Designing a minibinder for the plant pre-mRNA cleavage factor Im 25 kDa subunit

The binder covers a broad surface of helices, strands and loops on the seed plant pre-mRNA cleavage factor Im 25 kDa subunit, where lysines and arginines lie among nonpolar side chains. All structures and outcomes here are computed predictions, and none comes from an experiment.

Target sequence: MVTSPVVNTYPLSSYTFGTKEPKLEKDTSVADRLARMKVNYMKEGMRTSVEAILLVQEHKHPHILLLQIGNTFCKLPGGRLKPGENEIEGLKRKLTSKLGANSPALQPDWQIGECVAIWWRPNFETVMYPYCPPHITKPKECKKLFIVHLSEREYFAVPKNLKLLAVPLFELYDNVQRYGPVISTIPQQLSRFQFNMITT

The starting binder, 79 residues long: MTKLKLNADPDGGSYEILDLEAVDFENISEENRRRLLIHMGVPNFDRLSEDEKFEVEDDYDALVDWLRFQVEQDRKRRQ

Each mutant is made from the baseline, the best design so far, and compared with it. Substitutions are always in the binder.

Q: What happens when loop residue Phe45 changes to Tyr and, in the second helix, Tyr60 to Phe?

A: The mutant scores far below the baseline. Both original rings lie against target Val30, and Phe45 also meets target Ser29. One ring gains a hydroxyl and the other loses one, but the mutant cannot be placed reliably on the target, so neither can be singled out.

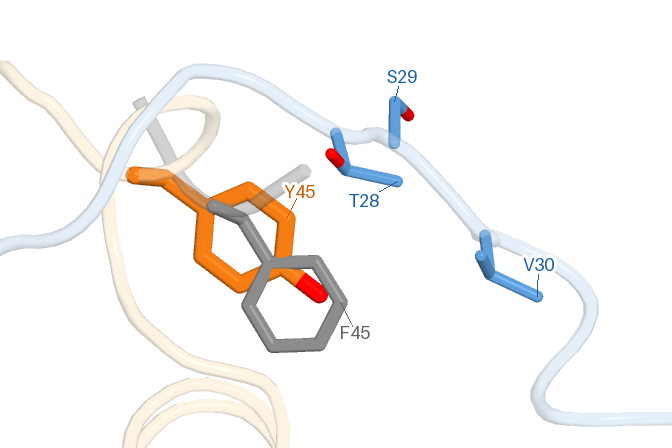
Phe45 to Tyr near target Thr28, Ser29 and Val30, with the old side chain gray, the new one orange and target residues blue. Dashes in these pictures mark polar contacts in a single prediction; the text counts only contacts that most of the models share.

Q: How does the binder fare with Asn44 to Trp in the loop and Asp59 to Tyr in the second helix?

A: It ranks lower. Asn44 hydrogen bonds to the backbone of target Glu25 and Asp27, while Asp59 forms salt bridges with target Lys75 and Lys98. Bulky aromatics probably suit these polar sites poorly, though their own contacts are uncertain.

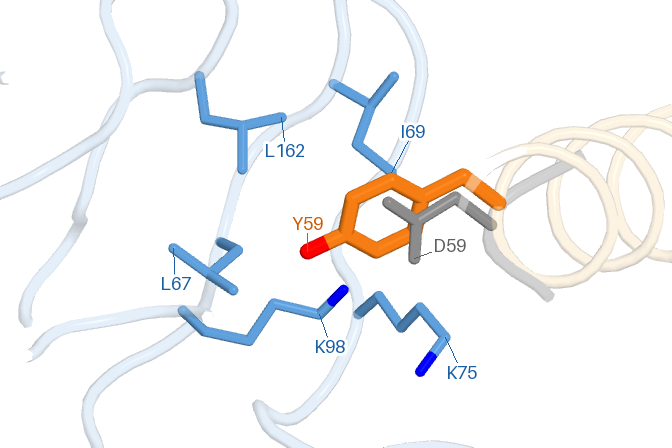
Asp59 to Tyr beside target Ile69, Lys75 and Lys98.

Q: What if Asn44 to Trp is paired with Asp59 to Glu?

A: Predicted affinity is lower than the baseline's. Glutamate keeps the charge that pairs with the target lysines, yet no dependable binding arrangement emerges. The tryptophan, the longer acid or both could be responsible.

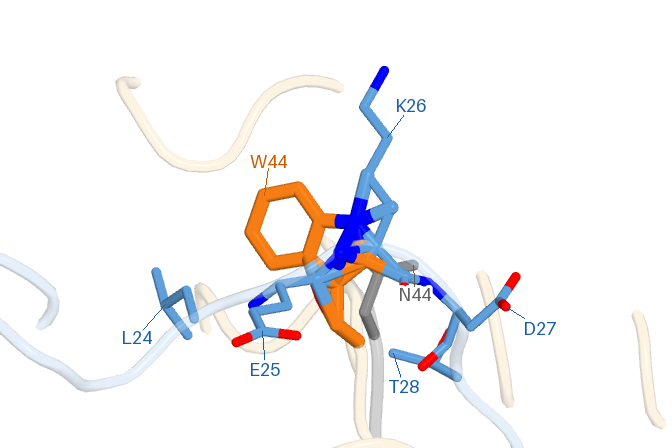
Asn44 to Trp alongside target Glu25, Lys26 and Asp27.

Q: What follows from Leu4 to Gln in the first strand and Glu55 to Leu in the second helix?

A: This is a much poorer predicted binder. Leu4 rests on target Thr72, and Glu55 makes a salt bridge with target Lys94 and a hydrogen bond with target Ser97. A leucine side chain can form neither bond, a plausible cost, although the mutant's placement is unresolved.

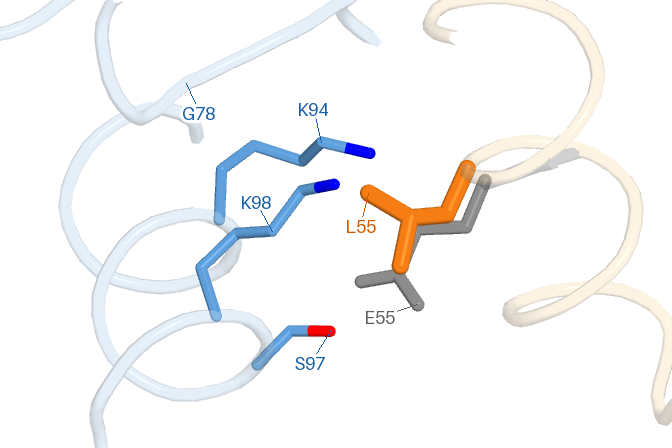
Glu55 to Leu near target Lys94, Ser97 and Lys98.

Q: How do Lys53 to Gln and Tyr60 to Phe, both in the second helix, affect the design?

A: The mutant ranks higher and becomes the baseline, with both substitutions carried forward. Lys53 had no consistent partner, and Gln53 only grazes target Met37, while Phe60 gives up the tyrosine's contact with target Val30. The binder also repositions. Its Val42 and Leu48 reach target Asn161 and Pro22 respectively, and its Ser49 backbone bonds to that of target Lys23, while contacts from binder Leu4, Ile28 and Arg33 are lost. Removing a positive charge near a basic surface may help. Since Phe60 is tolerated here, suspicion for the first mutant leans toward Tyr45.

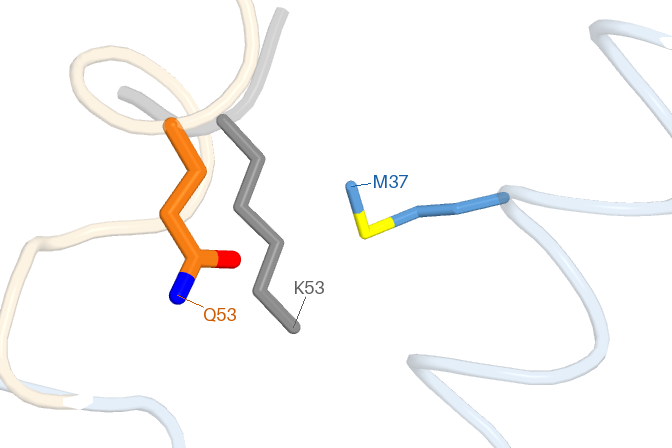
Lys53 to Gln with target Met37.

Q: What comes of Arg33 to Ile in the first helix, Asp46 to Glu in the loop and Phe69 to Trp in the second helix?

A: Together they are predicted to stabilize the complex, and all three join the baseline. Binder Arg33 had no lasting contact, whereas Ile33 nestles against target Met37 and Lys38. Glu46 skims target Arg33, where the aspartate had no partner. Trp69 keeps target Val176 and Pro181 as neighbours and trades target Gly180 for Thr126. Elsewhere, binder Phe45 meets target Arg33 and binder Glu57 bonds to target Asn40, though binder Asp58 loses its salt bridge with target Arg80. Better nonpolar packing may explain the gain, but the credit cannot be divided.

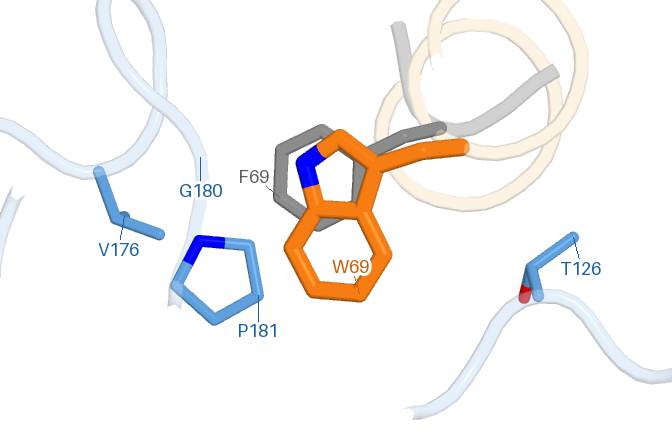
Phe69 to Trp among target Thr126, Val176, Gly180 and Pro181.

Q: Where does a mutant with Ile33 to Val, loop residue Arg47 to Leu and Glu55 to Met rank?

A: It ranks far lower. In the baseline, Glu55 pairs with target Arg93, Lys94 and Lys98, whose charge methionine cannot offset. Valine also shortens the side chain facing target Met37, while binder Arg47 holds target Glu25 through its backbone. Losing the acid seems a likely cause, though no trustworthy complex is available to inspect.

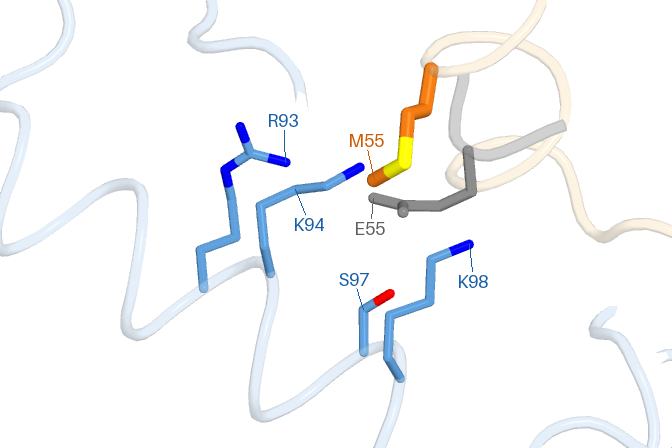
Glu55 to Met, overlaid on the baseline pose, near target Arg93, Lys94 and Lys98.

Q: What about Arg47 to Ile with Asp59 to Val and Asp61 to Glu in the second helix?

A: Predicted affinity is much lower. Asp59 pairs with target Lys75 and Lys98, and Asp61 with target Arg47 and Arg80. The new contacts are uncertain, but removing one charge and extending the other could upset both sites. Branched isoleucine might also strain the backbone that bonds to target Glu25.

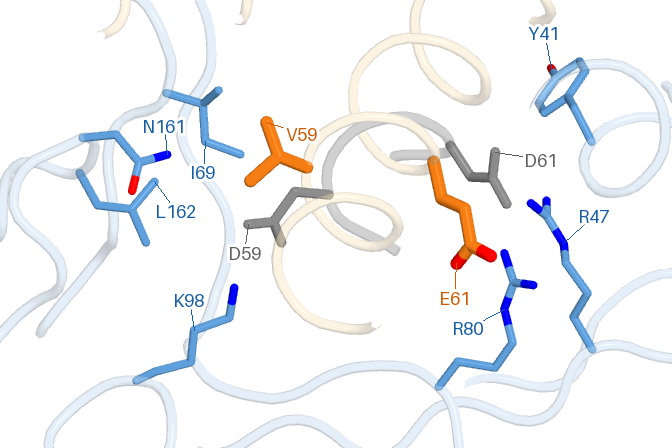
Asp61 to Glu and Asp59 to Val, overlaid on the baseline pose, near target Arg47, Ile69, Arg80 and Lys98.

Q: What is the effect of loop residue Phe25 to Leu with Glu57 to Gln and Asp58 to Ala in the second helix?

A: They are predicted to destabilize the complex greatly. Phe25 only brushes target Tyr41 and Met42, but Glu57 forms a salt bridge with target Arg36, as Asp58 does with target Lys94. Neutralizing both acids may be why the mutant finds no clear position.

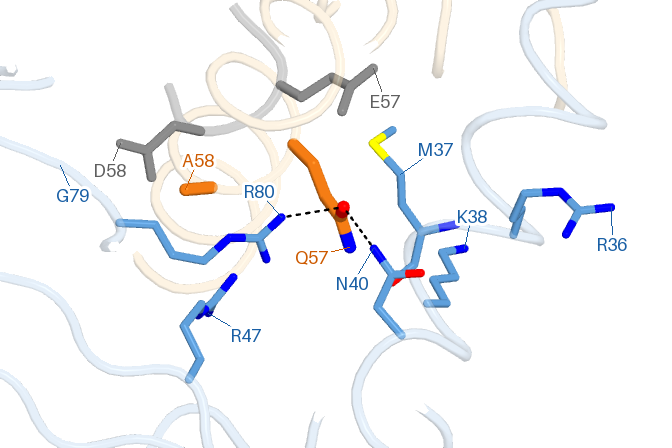
Glu57 to Gln and Asp58 to Ala near target Arg36, Asn40, Gly79 and Arg80.

Q: How does loop residue Asn27 to Tyr perform with Met40 to His in the first helix?

A: The pair scores far below the baseline. Asn27 hydrogen bonds to target Lys38, and Met40 lies against target Ile69. A rigid, more polar histidine may fit that isoleucine less well than flexible methionine, and tyrosine may be too long to keep the bond. The modelled complex is too uncertain to say which matters.

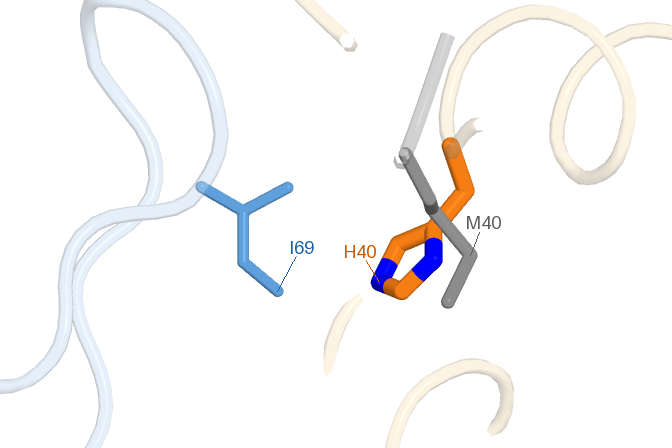
Met40 to His beside target Ile69.

Q: What do the loop substitutions Phe45 to Asp and Leu48 to Ile do alongside Glu50 to Asn in the second helix?

A: They give a far poorer predicted binder. Phe45 presses against target Arg33 and Met37, Leu48 meets target Pro22, and Glu50 hardly reaches target Glu25. No reliable placement emerges, perhaps because a small acid cannot supply the ring's nonpolar surface.

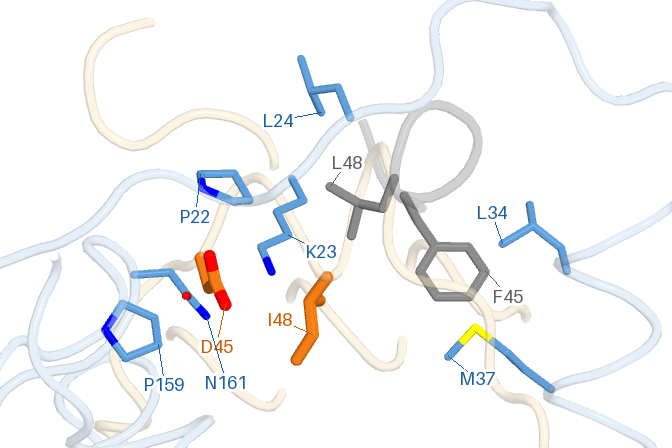
Leu48 to Ile and Phe45 to Asp, overlaid on the baseline pose, near target Pro22, Leu34 and Met37.

Q: What results from loop residue Ser49 to Lys and Trp66 to Leu in the second helix?

A: The mutant ranks lower. Lys49 keeps the backbone bond to target Lys23 but leans on target Leu24 in place of Glu25. Leu66 still touches target Phe73, presumably over less area than tryptophan. Binder Asp58 regains its salt bridge with target Arg80, while binder Phe54 and Glu57 let go of target Lys82 and Asn40 respectively.

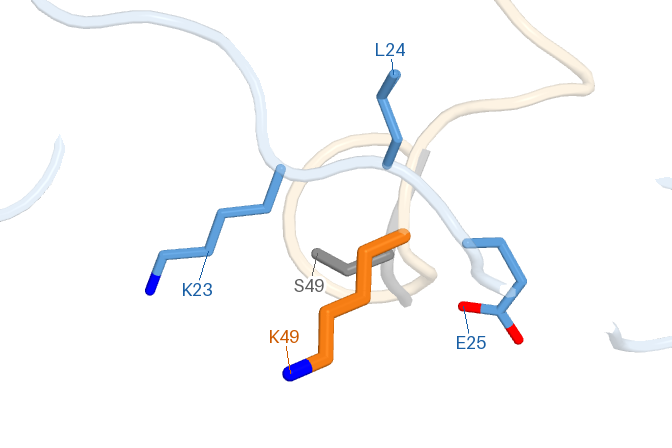
Ser49 to Lys beside target Lys23, Leu24 and Glu25.

Q: How does Glu46 to Asp fare with Glu52 to Ala and Gln53 to Lys in the second helix?

A: It scores about level with the baseline, which is retained. Asp46 moves to target Val30, and Ala52 keeps only faint contact with target Pro22 and Lys23. Lys53 loses the glutamine's hydrogen bonds to target Arg33 and Arg36 and brings a like charge near the former. A new salt bridge from binder Glu50 to target Arg33 may compensate.

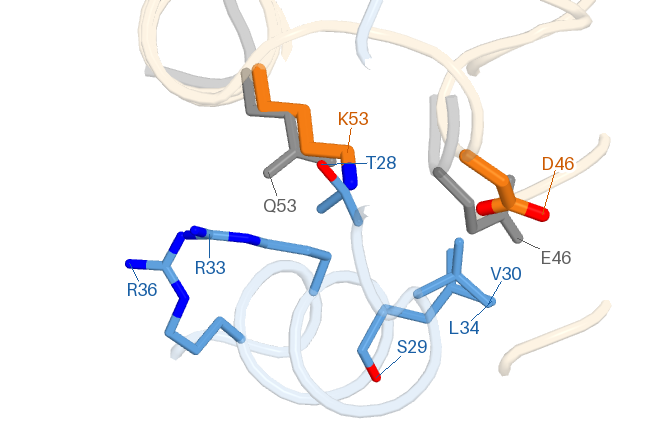
Gln53 to Lys and Glu46 to Asp near target Val30, Arg33 and Arg36.

Q: What if the second helix takes Glu50 to Asp, Leu63 to Phe and Asp65 to Glu?

A: Predicted affinity is essentially unchanged, and the baseline stays. Asp50 gains a salt bridge with target Arg33, and Phe63 contacts target Phe73 as leucine did. Glu65 still pairs with target Arg121 but loses target Tyr41 and Arg47, so gains and losses may cancel.

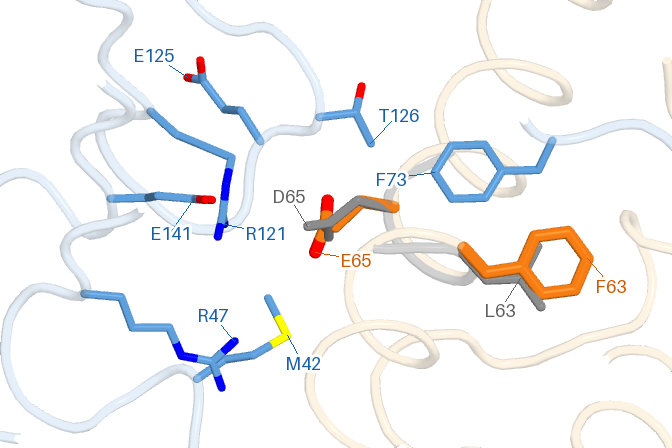
Asp65 to Glu and Leu63 to Phe near target Arg47, Phe73 and Arg121.

Q: What do Glu46 to Asp and Gln53 to Lys do by themselves?

A: This mutant scores below the baseline. Asp46 only skims the region around target Val30, and Lys53 again lacks the glutamine's hydrogen bonds, although binder Glu50 pairs with target Arg33. The version that included Glu52 to Ala held level, so alanine appears to help in this setting, for reasons the contacts do not reveal.

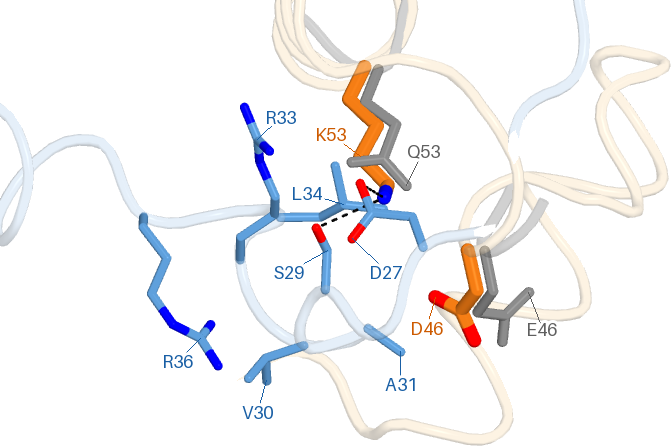
Glu46 to Asp and Gln53 to Lys near target Ser29, Val30, Arg33 and Arg36.

Q: How does the complex respond to Phe45 to Tyr, Glu55 to Leu and Asp65 to Lys?

A: The set is predicted to destabilize it severely. Leu55 removes the acid facing target Arg93, Lys94 and Lys98, and Lys65 puts a positive charge where aspartate paired with target Arg47 and Arg121. Charge mismatch is a reasonable inference, but the geometry is unresolved and Tyr45 may contribute.

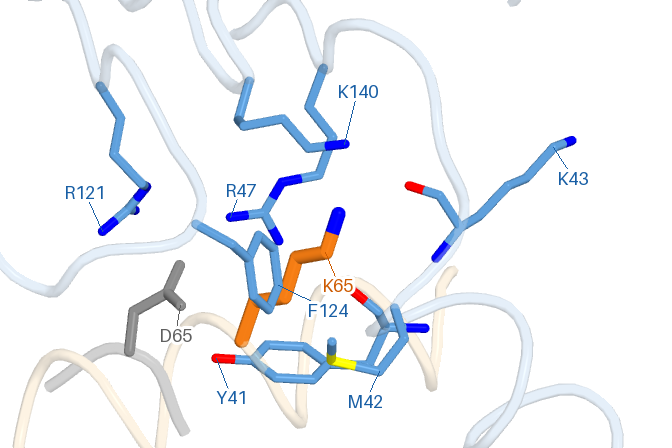
Asp65 to Lys, overlaid on the baseline pose, near target Tyr41, Arg47 and Arg121.

Q: What happens with Ile33 to Arg, Phe45 to Tyr and Trp66 to Phe?

A: The mutant ranks far lower. The binder shifts, and neither its Arg33 nor its Tyr45 holds on to the target, whereas both former residues met target Met37. Phe66 still touches target Phe73. Added polarity at positions 33 and 45 may disrupt the packing around that methionine.

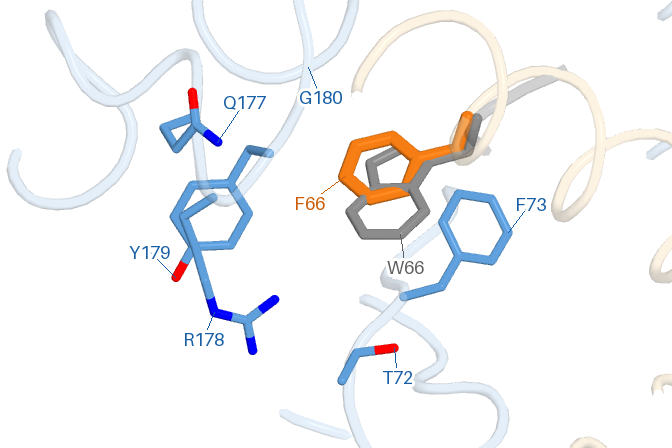
Trp66 to Phe near target Thr72, Phe73 and Gln177.

The best design overall ranks far higher than the start and carries Arg33 to Ile, Asp46 to Glu, Lys53 to Gln, Tyr60 to Phe and Phe69 to Trp.

Its sequence: MTKLKLNADPDGGSYEILDLEAVDFENISEENIRRLLIHMGVPNFERLSEDEQFEVEDDFDALVDWLRWQVEQDRKRRQ

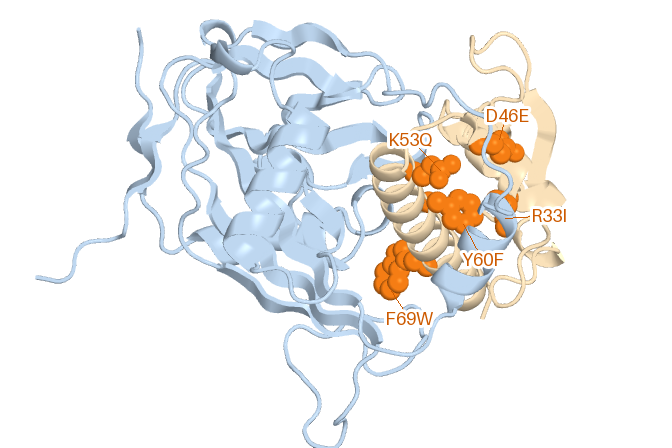
The whole final complex, with the target pale blue, the binder pale orange and side chains that differ from the start as orange spheres.

The predictions favor an acidic second helix laid along the target's basic surface. Binder Glu55, Asp58 and Asp59 engage the cluster of target Lys75, Arg93, Lys94 and Lys98, while binder Glu57, Asp61 and Asp65 share target Arg36, Arg47, Arg80 and Arg121. A neutral hydrogen bonding side chain at binder position 53 appears to suit target Arg33 and Arg36.

They also favor nonpolar packing around these charges: binder Ile33, Phe45 and Phe60 on target Met37, binder Met40 on target Ile69, binder Leu63 and Trp66 on target Phe73, and binder Trp69 by target Val176 and Pro181. Because substitutions came in groups, advice on single positions is tentative. Most consistently, the predictions argue against removing or reversing the charge of those helix acids, especially Glu55 and Asp59, and against making binder Phe45 more polar, even by one hydroxyl.